# Reading a minibinder interface, one swap at a time

The starting design is a 68-residue minibinder that rests two helices and nearby loops against its target, the Ch-type lysozyme domain of probable GH family 25 lysozyme 3 from Dictyostelium discoideum. All structures and binding effects described here come from computation, and none has been measured.

Target sequence: GNGIDISSGTNPSSSDLACLAKQNSKIIVQTWSGGYGFNSNVPSIVQAAKSAGLSVDLYAFLCSQCSGITDPAEAIKTLVSKLNGVKYGTLWIDVEQCNGCWSSTLSSNAQYVQTAVQTASQLGVNVGVYSSEGEWPQTVGSLTSLSSFPLWYAHYDNNPSFSDQGYNFGGWSKAVMKQYQGTTTQCGVSVDLNWFPGSGSSTTSSSATSS

Starting binder: QGLSLEEQADIYIAEMKKRGLLKEVLVGEPDPNETEEEKYIRAKEQFKVMPVRHQIHMLLKMKKVLAR

The two are predicted to dock like this:
């Protein structure tokens, strides 16, 4: 299946979402921007996306070194409270580099991410992890304790499949979703492109054009 | 141009302030007590602490808003 993800700065209209739904079955919407908190557009985007026939996941980028709510448990509890009444699938914890967002101590960052994921899980959220083979070790080092949670990984090879096996980091041996292309435009909206196995995917597919 | 992503953002954010459009690119919950100067400072600071992927999305958004 095809999915698109959008960042907190993107606020697609209902007509944009109806257009996006022609090529995609899932949207992943940024719901937390480290240091700045909750994306107040999420409730309306989710309602419009579901009306267009999209399944909806969310992702949160937390920042341990930003201003605002930096404590991982406090950030997650605040986020989940603000999402009350919003119907979404997976909440993805976004582990990627930015200038000044993480401490220089990898073990502290690992504890931060563990706490964020564990807090969401304890609150009953379907939580997963977003990262990449390149960025995971740079951010959290050799952390492997989260490998039982779903993985959404990035590898920009323009190949909508898991054939790259770019999910072999952090103790993961499988993934549920791949971000295979960075920033492009669909329906006038800046998106990243994602792929995931469809429920109609055949294990006996014999054609390159069937996908 | 050979401008960094931050330098490009500074140019766009200044133009958005001039045209009263900062609300289009501020992230997080609205603050009704925030002045235009406070919005301008926040827009610049929030950009600096975004992952590069988010910075690219924001720059494309700013360019699109200013092209209206």
């Amino acid at each position: 299946g095809n999915g698109i993800d959008i960042s907190s700065g993107t606020n697609p209209s209902s007509s944009d979402l109806a257009c996006l739904a022609k090529q995609n079955s899932k949207i992943i919407v940024q719901t937390w921007s480290g240091g700045y908190g909750f994306n107040s557009n999420v409730p309306s985007i989710v309602q419009a996306a579901k009306s267009a026939g999209l399944s909806v996941d969310l992702y949160a980028f937390l920042c341990s070194q930003c201003s605002g709510i930096t404590d991982p448990a406090e950030a997650i509890k605040t986020l989940v409270s603000k999402l009350n009444g919003v119907k979404y699938g997976t909440l993805w914890i976004d582990v990627e580099q930015c200038n000044g967002c993480w401490s220089s101590t990898l073990s502290s960052n690992a504890q931060y991410v563990q706490t964020a994921v564990q807090t969401a899980s304890q609150l009953g959220v379907n939580v997963g992890v977003y990262s990449s083979e390149g960025e995971w070790p740079q951010t959290v080092g050799s952390l492997t304790s989260l490998s039982s949670f779903p993985l959404w990984y990035a590898h920009y090879d323009n190949n909508p499949s898991f054939s790259d096996q770019g999910y072999n980091f952090g103790g993961w041996s499988k993934a549920v979703m791949k971000q295979y292309q960075g920033t492009t435009t669909q329906c006038g909206v800046s998106v990243d492109l994602n792929w995931f196995p469809g429920s109609g995917s055949s294990t006996t597919s014999s054609s390159a054009t069937s996908s | 141009q050979g401008l960094s992503l931050e330098e490009q953002a500074d140019i766009y954010i200044a133009e958005m302030k001039k045209r009263g459009l900062l609300k289009e690119v501020l992230v997080g919950e609205p603050d009704p007590n925030e002045t235009e100067e406070e919005k301008y400072i926040r827009a610049k600071e929030q950009f600096k602490v975004m992952p590069v992927r988010h910075q690219i999305h924001m720059l494309l958004k700013m360019k699109k808003v200013l092209a209206r």

Binder helix 3 lies against target Y36, while helix 4 runs from the target's acidic D5, D94, E96 and D192 toward its T183 and G188. A binder loop reaches target S8, S33, F38 and K82. Each design makes one swap in the parent, meaning the best binder so far.

## 1. Position 27

Q: What follows from V to I at position 27, in that binder loop?

A: Predicted binding is reduced. Valine rests against target S8 and S33, whereas the larger isoleucine keeps only S8. Binder H57 also trades hydrogen bonds to target S7 and T183 for one to S190, suggesting that one extra carbon can shift how the binder sits.

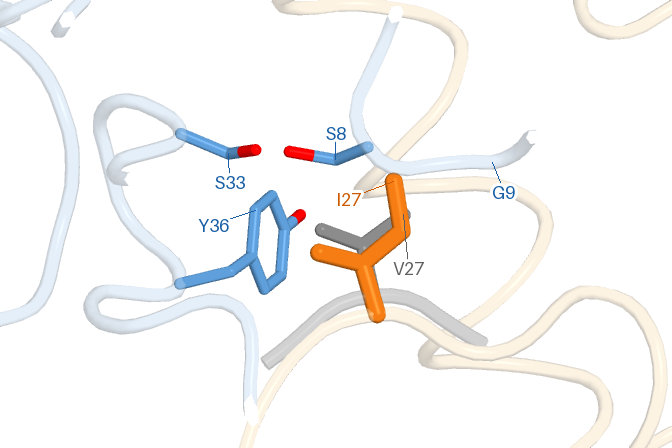
V to I at position 27 near target S8, S33 and Y36, with the old side chain gray, the new one orange and target residues blue. Throughout, dashed lines are the polar contacts of just the one model drawn; the text goes by what most predictions agree on, which may be fewer bonds.

## 2. Position 27

Q: And V to S at position 27?

A: This design is a far poorer predicted binder, with no reliable placement on the target. Small, polar serine probably cannot supply the packing that valine offers target S8 and S33.

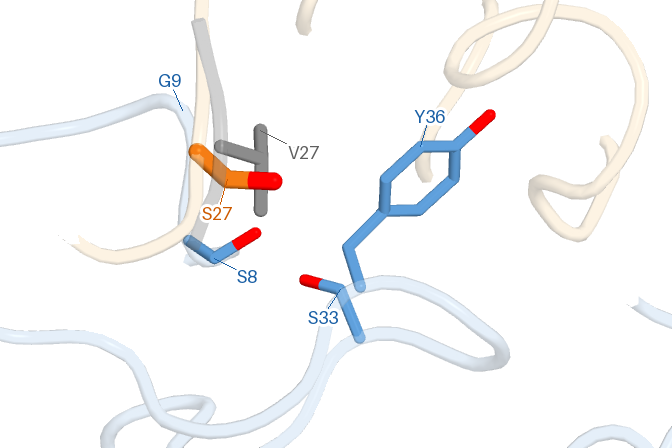
V to S at position 27, with target S8, S33 and Y36.

## 3. Position 53

Q: How does R to Y at position 53, in helix 4, fare?

A: Predicted binding is greatly reduced. Arginine forms salt bridges with target D5, D94, E96 and D192 and a hydrogen bond with Y59. Tyrosine yields no trustworthy complex, perhaps because its rigid, bulky ring fits this acidic pocket badly.

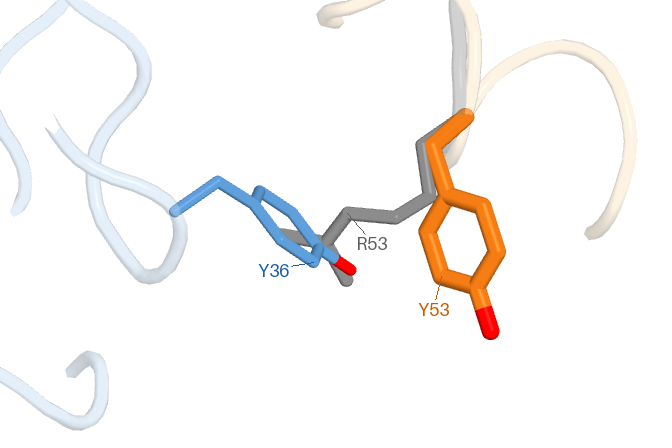
R to Y at position 53, with target Y36 and the old binder overlaid on the new pose.

## 4. Position 64

Q: What does a charge reversal in helix 4, K to E at position 64, do?

A: It makes a poorer predicted binder. Lysine hydrogen-bonds to the backbone of target G188, which glutamate only grazes. A likely reason is that a carboxylate cannot donate a hydrogen bond to a backbone carbonyl. Binder H57 also loses its bonds to target S7 and T183, though binder H54 gains one to target Q30.

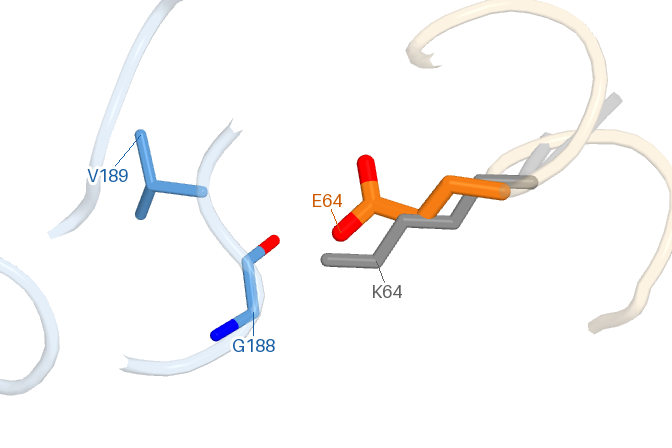
K to E at position 64, with target G188 and V189.

## 5. Position 57

Q: What comes of H to R at position 57, also in helix 4?

A: Predicted binding is reduced. Histidine hydrogen-bonds to target S7, T183 and D192 and lies against V191. Arginine keeps the T183 bond and forms a salt bridge with D192, but gives up S7 and V191. The compact ring's fit seems to matter more than added charge.

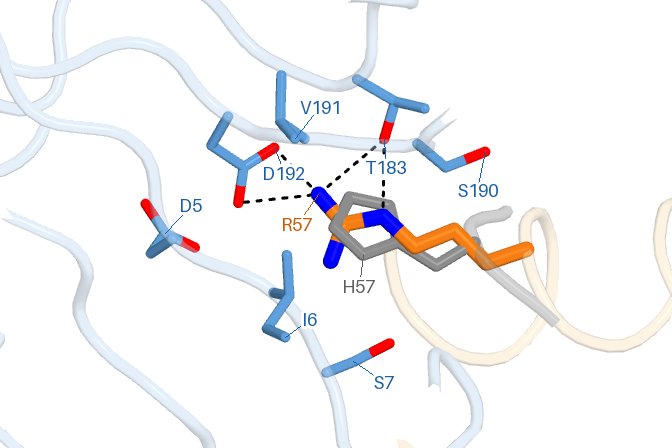
H to R at position 57, with target S7, T183, V191 and D192.

## 6. Position 29

Q: How does the binder respond to E to M at position 29, in a loop?

A: It becomes a much poorer predicted binder. Glutamate leans on target F38 and pairs with the positive charge of target K82. Neutral methionine cannot make that salt bridge, which may be why no dependable binding arrangement emerges.

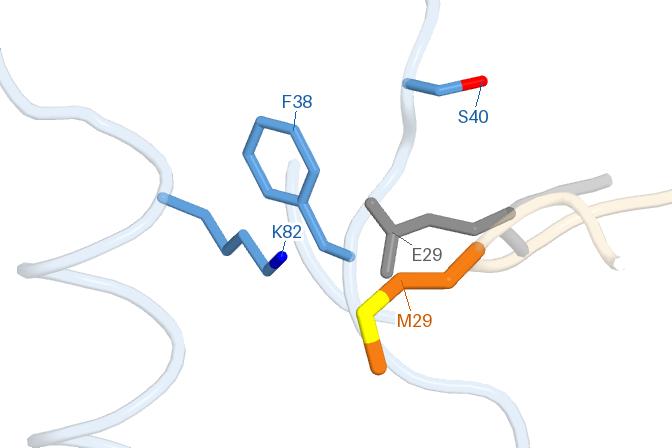
E to M at position 29, with target F38, S40 and K82.

## 7. Position 60

Q: What about L to E at position 60, in helix 4?

A: Predicted binding is essentially unchanged, and the parent stays. Both side chains only brush target T183 and S190, and so light a contact plausibly leaves room for either a nonpolar or a charged residue.

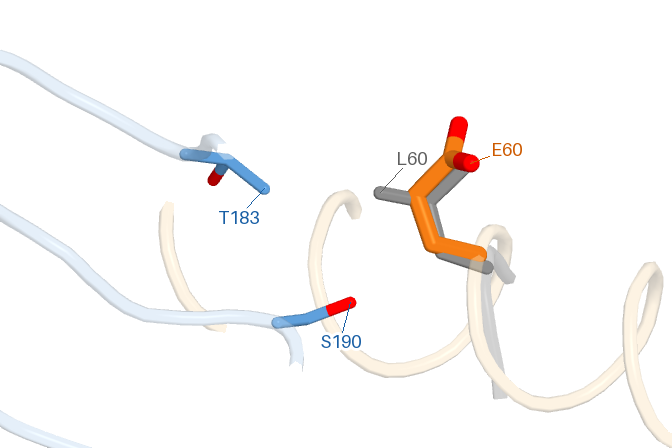
L to E at position 60, with target T183 and S190.

## 8. Position 49

Q: What is the effect of V to S at position 49, in helix 3?

A: The design is about as good a predicted binder as the parent, which is kept. Valine sits against target Y36 and C66, while serine merely skims these and their neighbours. That packing apparently contributes little.

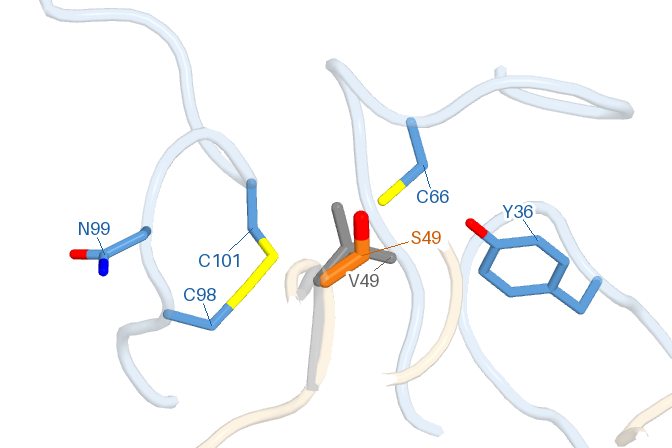
V to S at position 49, with target Y36, C66 and C98.

## 9. Position 45

Q: Where does E to Y at position 45, also in helix 3, lead?

A: Predicted binding is sharply reduced. Glutamate hardly reaches target Y36, yet with tyrosine the binder cannot be placed with confidence. So faint a contact does not explain so large a loss.

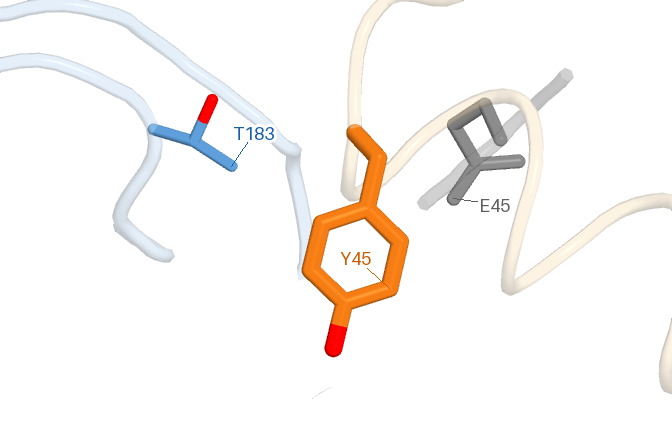
E to Y at position 45, with target T183 and the old binder overlaid on the new pose.

## 10. Position 53

Q: What happens with R to N at position 53?

A: Predicted binding is roughly unchanged, so the parent keeps arginine. Asparagine loses the salt bridges but hydrogen-bonds to target T183 and D192, and binder H54 gains a bond to target E96. These bonds may compensate. Positive charge is evidently dispensable here, which points to size or shape as tyrosine's problem.

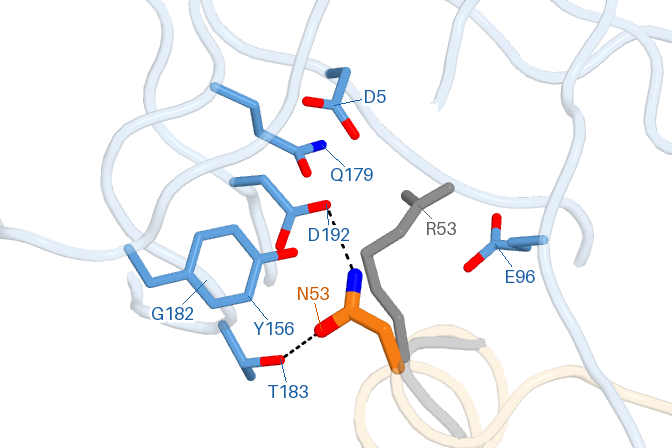
R to N at position 53, with target D5, E96, T183 and D192.

## 11. Position 23

Q: How does K to S at position 23, in helix 2, turn out?

A: Predicted binding is improved, and this design becomes the parent. Neither residue keeps in touch with the target, so the effect is presumably indirect. Binder H54 and H57 gain hydrogen bonds to target E96 and S190, respectively, while binder H57 and K61 lose those to target S7 and the G9 backbone.

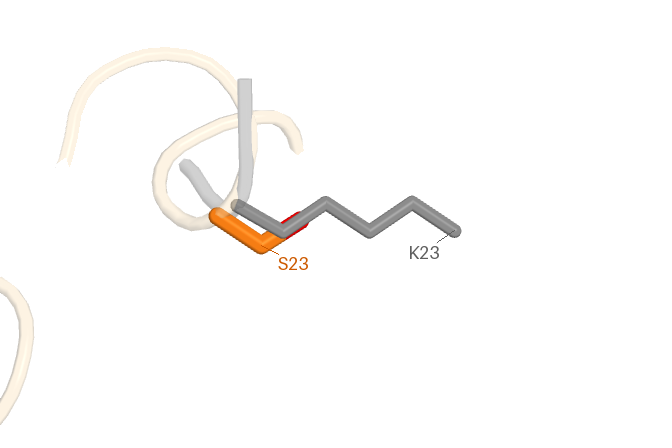
K to S at position 23, with no target residue near enough to draw.

## 12. Position 56

Q: With binder S23 in place, what does I to K at position 56, in helix 4, do?

A: It gives a far better predicted binder and is carried forward. Both side chains lie against target T183, so the contacts do not account for the gain. Possibly lysine's long carbon chain preserves the packing while its positive tip suits the generally acidic site, though no new salt bridge appears.

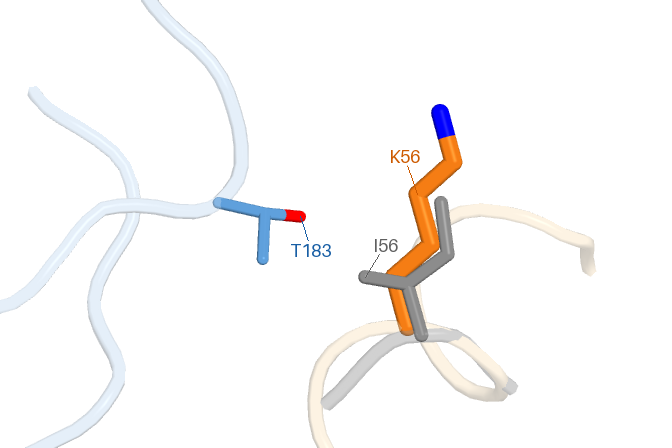
I to K at position 56, with target T183.

## 13. Position 34

Q: What follows from E to L at position 34, in a binder loop?

A: Predicted binding is slightly improved, and L34 joins S23 and K56 in the parent. Neither glutamate nor leucine makes lasting contact with the target. Removing a negative charge might help against an acidic site, but the contacts offer no explanation.

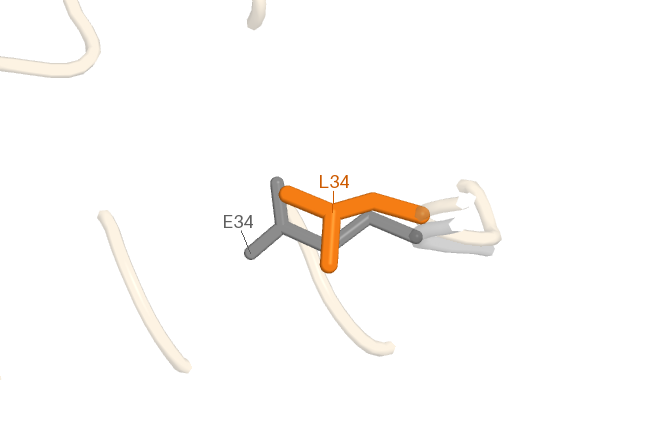
E to L at position 34, with no target residue near enough to draw.

## 14. Position 51

Q: What about P to K at position 51, in the loop between helices 3 and 4?

A: This is a far poorer predicted binder. Proline nestles against target F61, E96 and C98, whereas the lysine design has no convincing bound position. Proline's ring probably both fits this surface and stiffens the turn, roles that a flexible lysine would fill badly even beside an acidic residue.

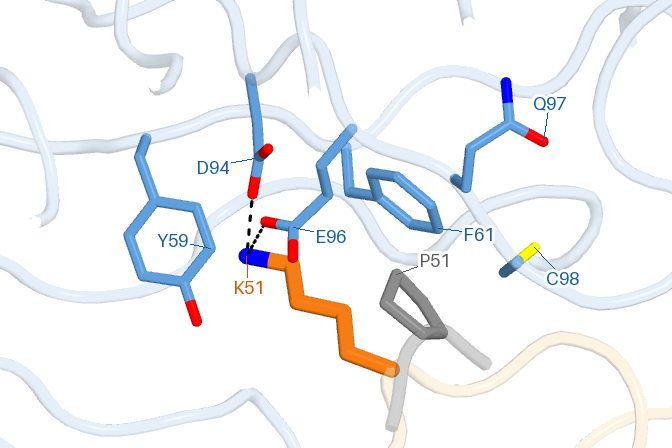
P to K at position 51, with target F61, E96 and C98.

## 15. Position 54

Q: How does H to Q at position 54, in helix 4, compare?

A: Predicted binding is about the same, and histidine stays. It touches target F61 and hydrogen-bonds to D94 and E96, while glutamine bonds to target Q30 and D94. Binder R53 loses a bond to target Y130, but overall one polar network seems to stand in for the other.

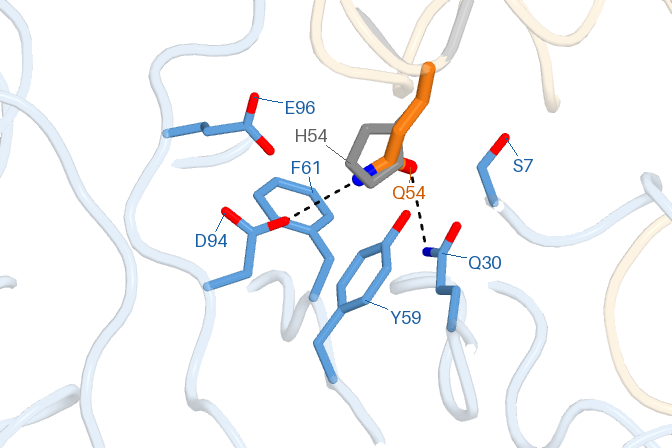
H to Q at position 54, with target Q30, F61, D94 and E96.

## 16. Position 51

Q: What comes of P to I at position 51?

A: Predicted binding is heavily reduced, and no credible complex forms in the prediction. Isoleucine is nonpolar, so greasiness alone seems insufficient to replace proline against target F61, E96 and C98. The ring's shape or its restraint on the backbone is the likelier requirement.

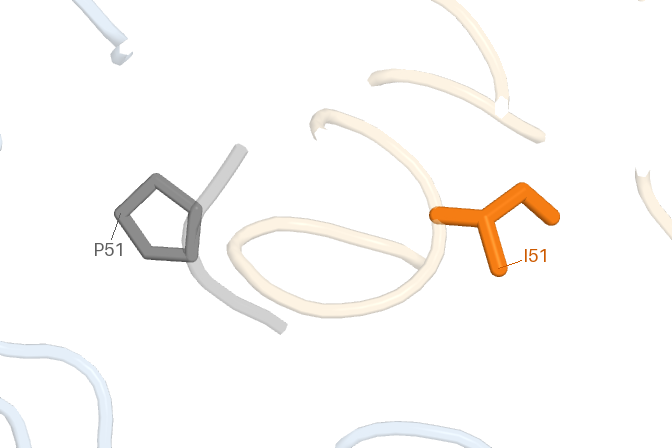
P to I at position 51, with the old binder overlaid on the new pose and no target residue near enough to draw.

## 17. Position 2

Q: What does G to E at position 2, in the binder's N-terminal loop, do?

A: It leaves predicted binding effectively unchanged, and the swap is not kept. Neither residue engages the target steadily, which may be why the added size and charge matter little.

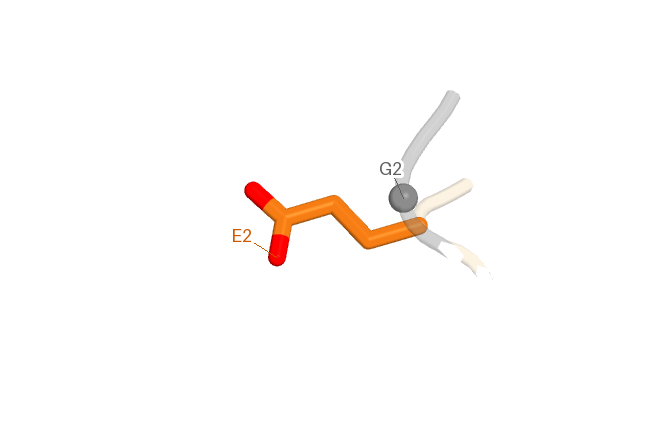
G to E at position 2, with no target residue near enough to draw.

## What this target wants

The best design carries K to S at position 23, I to K at position 56 and E to L at position 34. It is a far better predicted binder than the start, and its interface is modelled with confidence.

Final binder: QGLSLEEQADIYIAEMKKRGLLSEVLVGEPDPNLTEEEKYIRAKEQFKVMPVRHQKHMLLKMKKVLAR

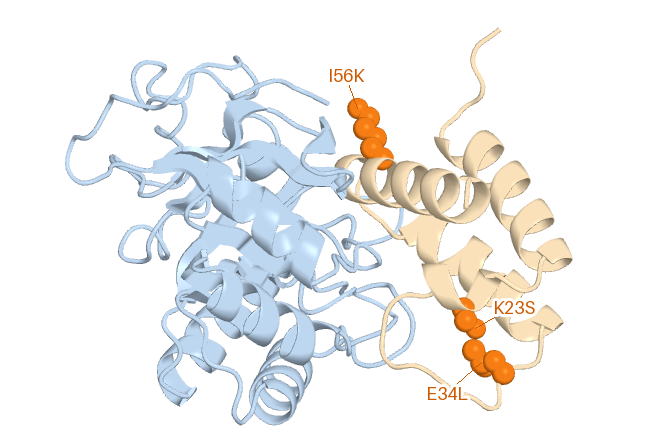
The final complex, with the target pale blue, the binder pale orange and side chains that differ from the start as orange spheres.

The predictions favor a helix 4 rich in hydrogen-bond donors and positive charge. Binder R53 reaches the target's acidic pocket, with binder H54 beside it, although asparagine at 53 or glutamine at 54 serves about as well. Histidine is preferred to arginine at 57, against target S190 and D192. Lysine is favored at 56, against target T183, and at 64, by the target's G188 backbone.

In the binder's loops, they favor valine at 27 against target S8 and S33, glutamate at 29 opposite target K82, and proline at 51 against target F61. Binder positions 2, 49 and 60 tolerate the polar swaps tried. Away from the interface, serine is favored at 23 and, slightly, leucine at 34.

The predictions argue against tyrosine at binder positions 45 and 53, against glutamate at 64, and against replacing binder V27, E29 or P51.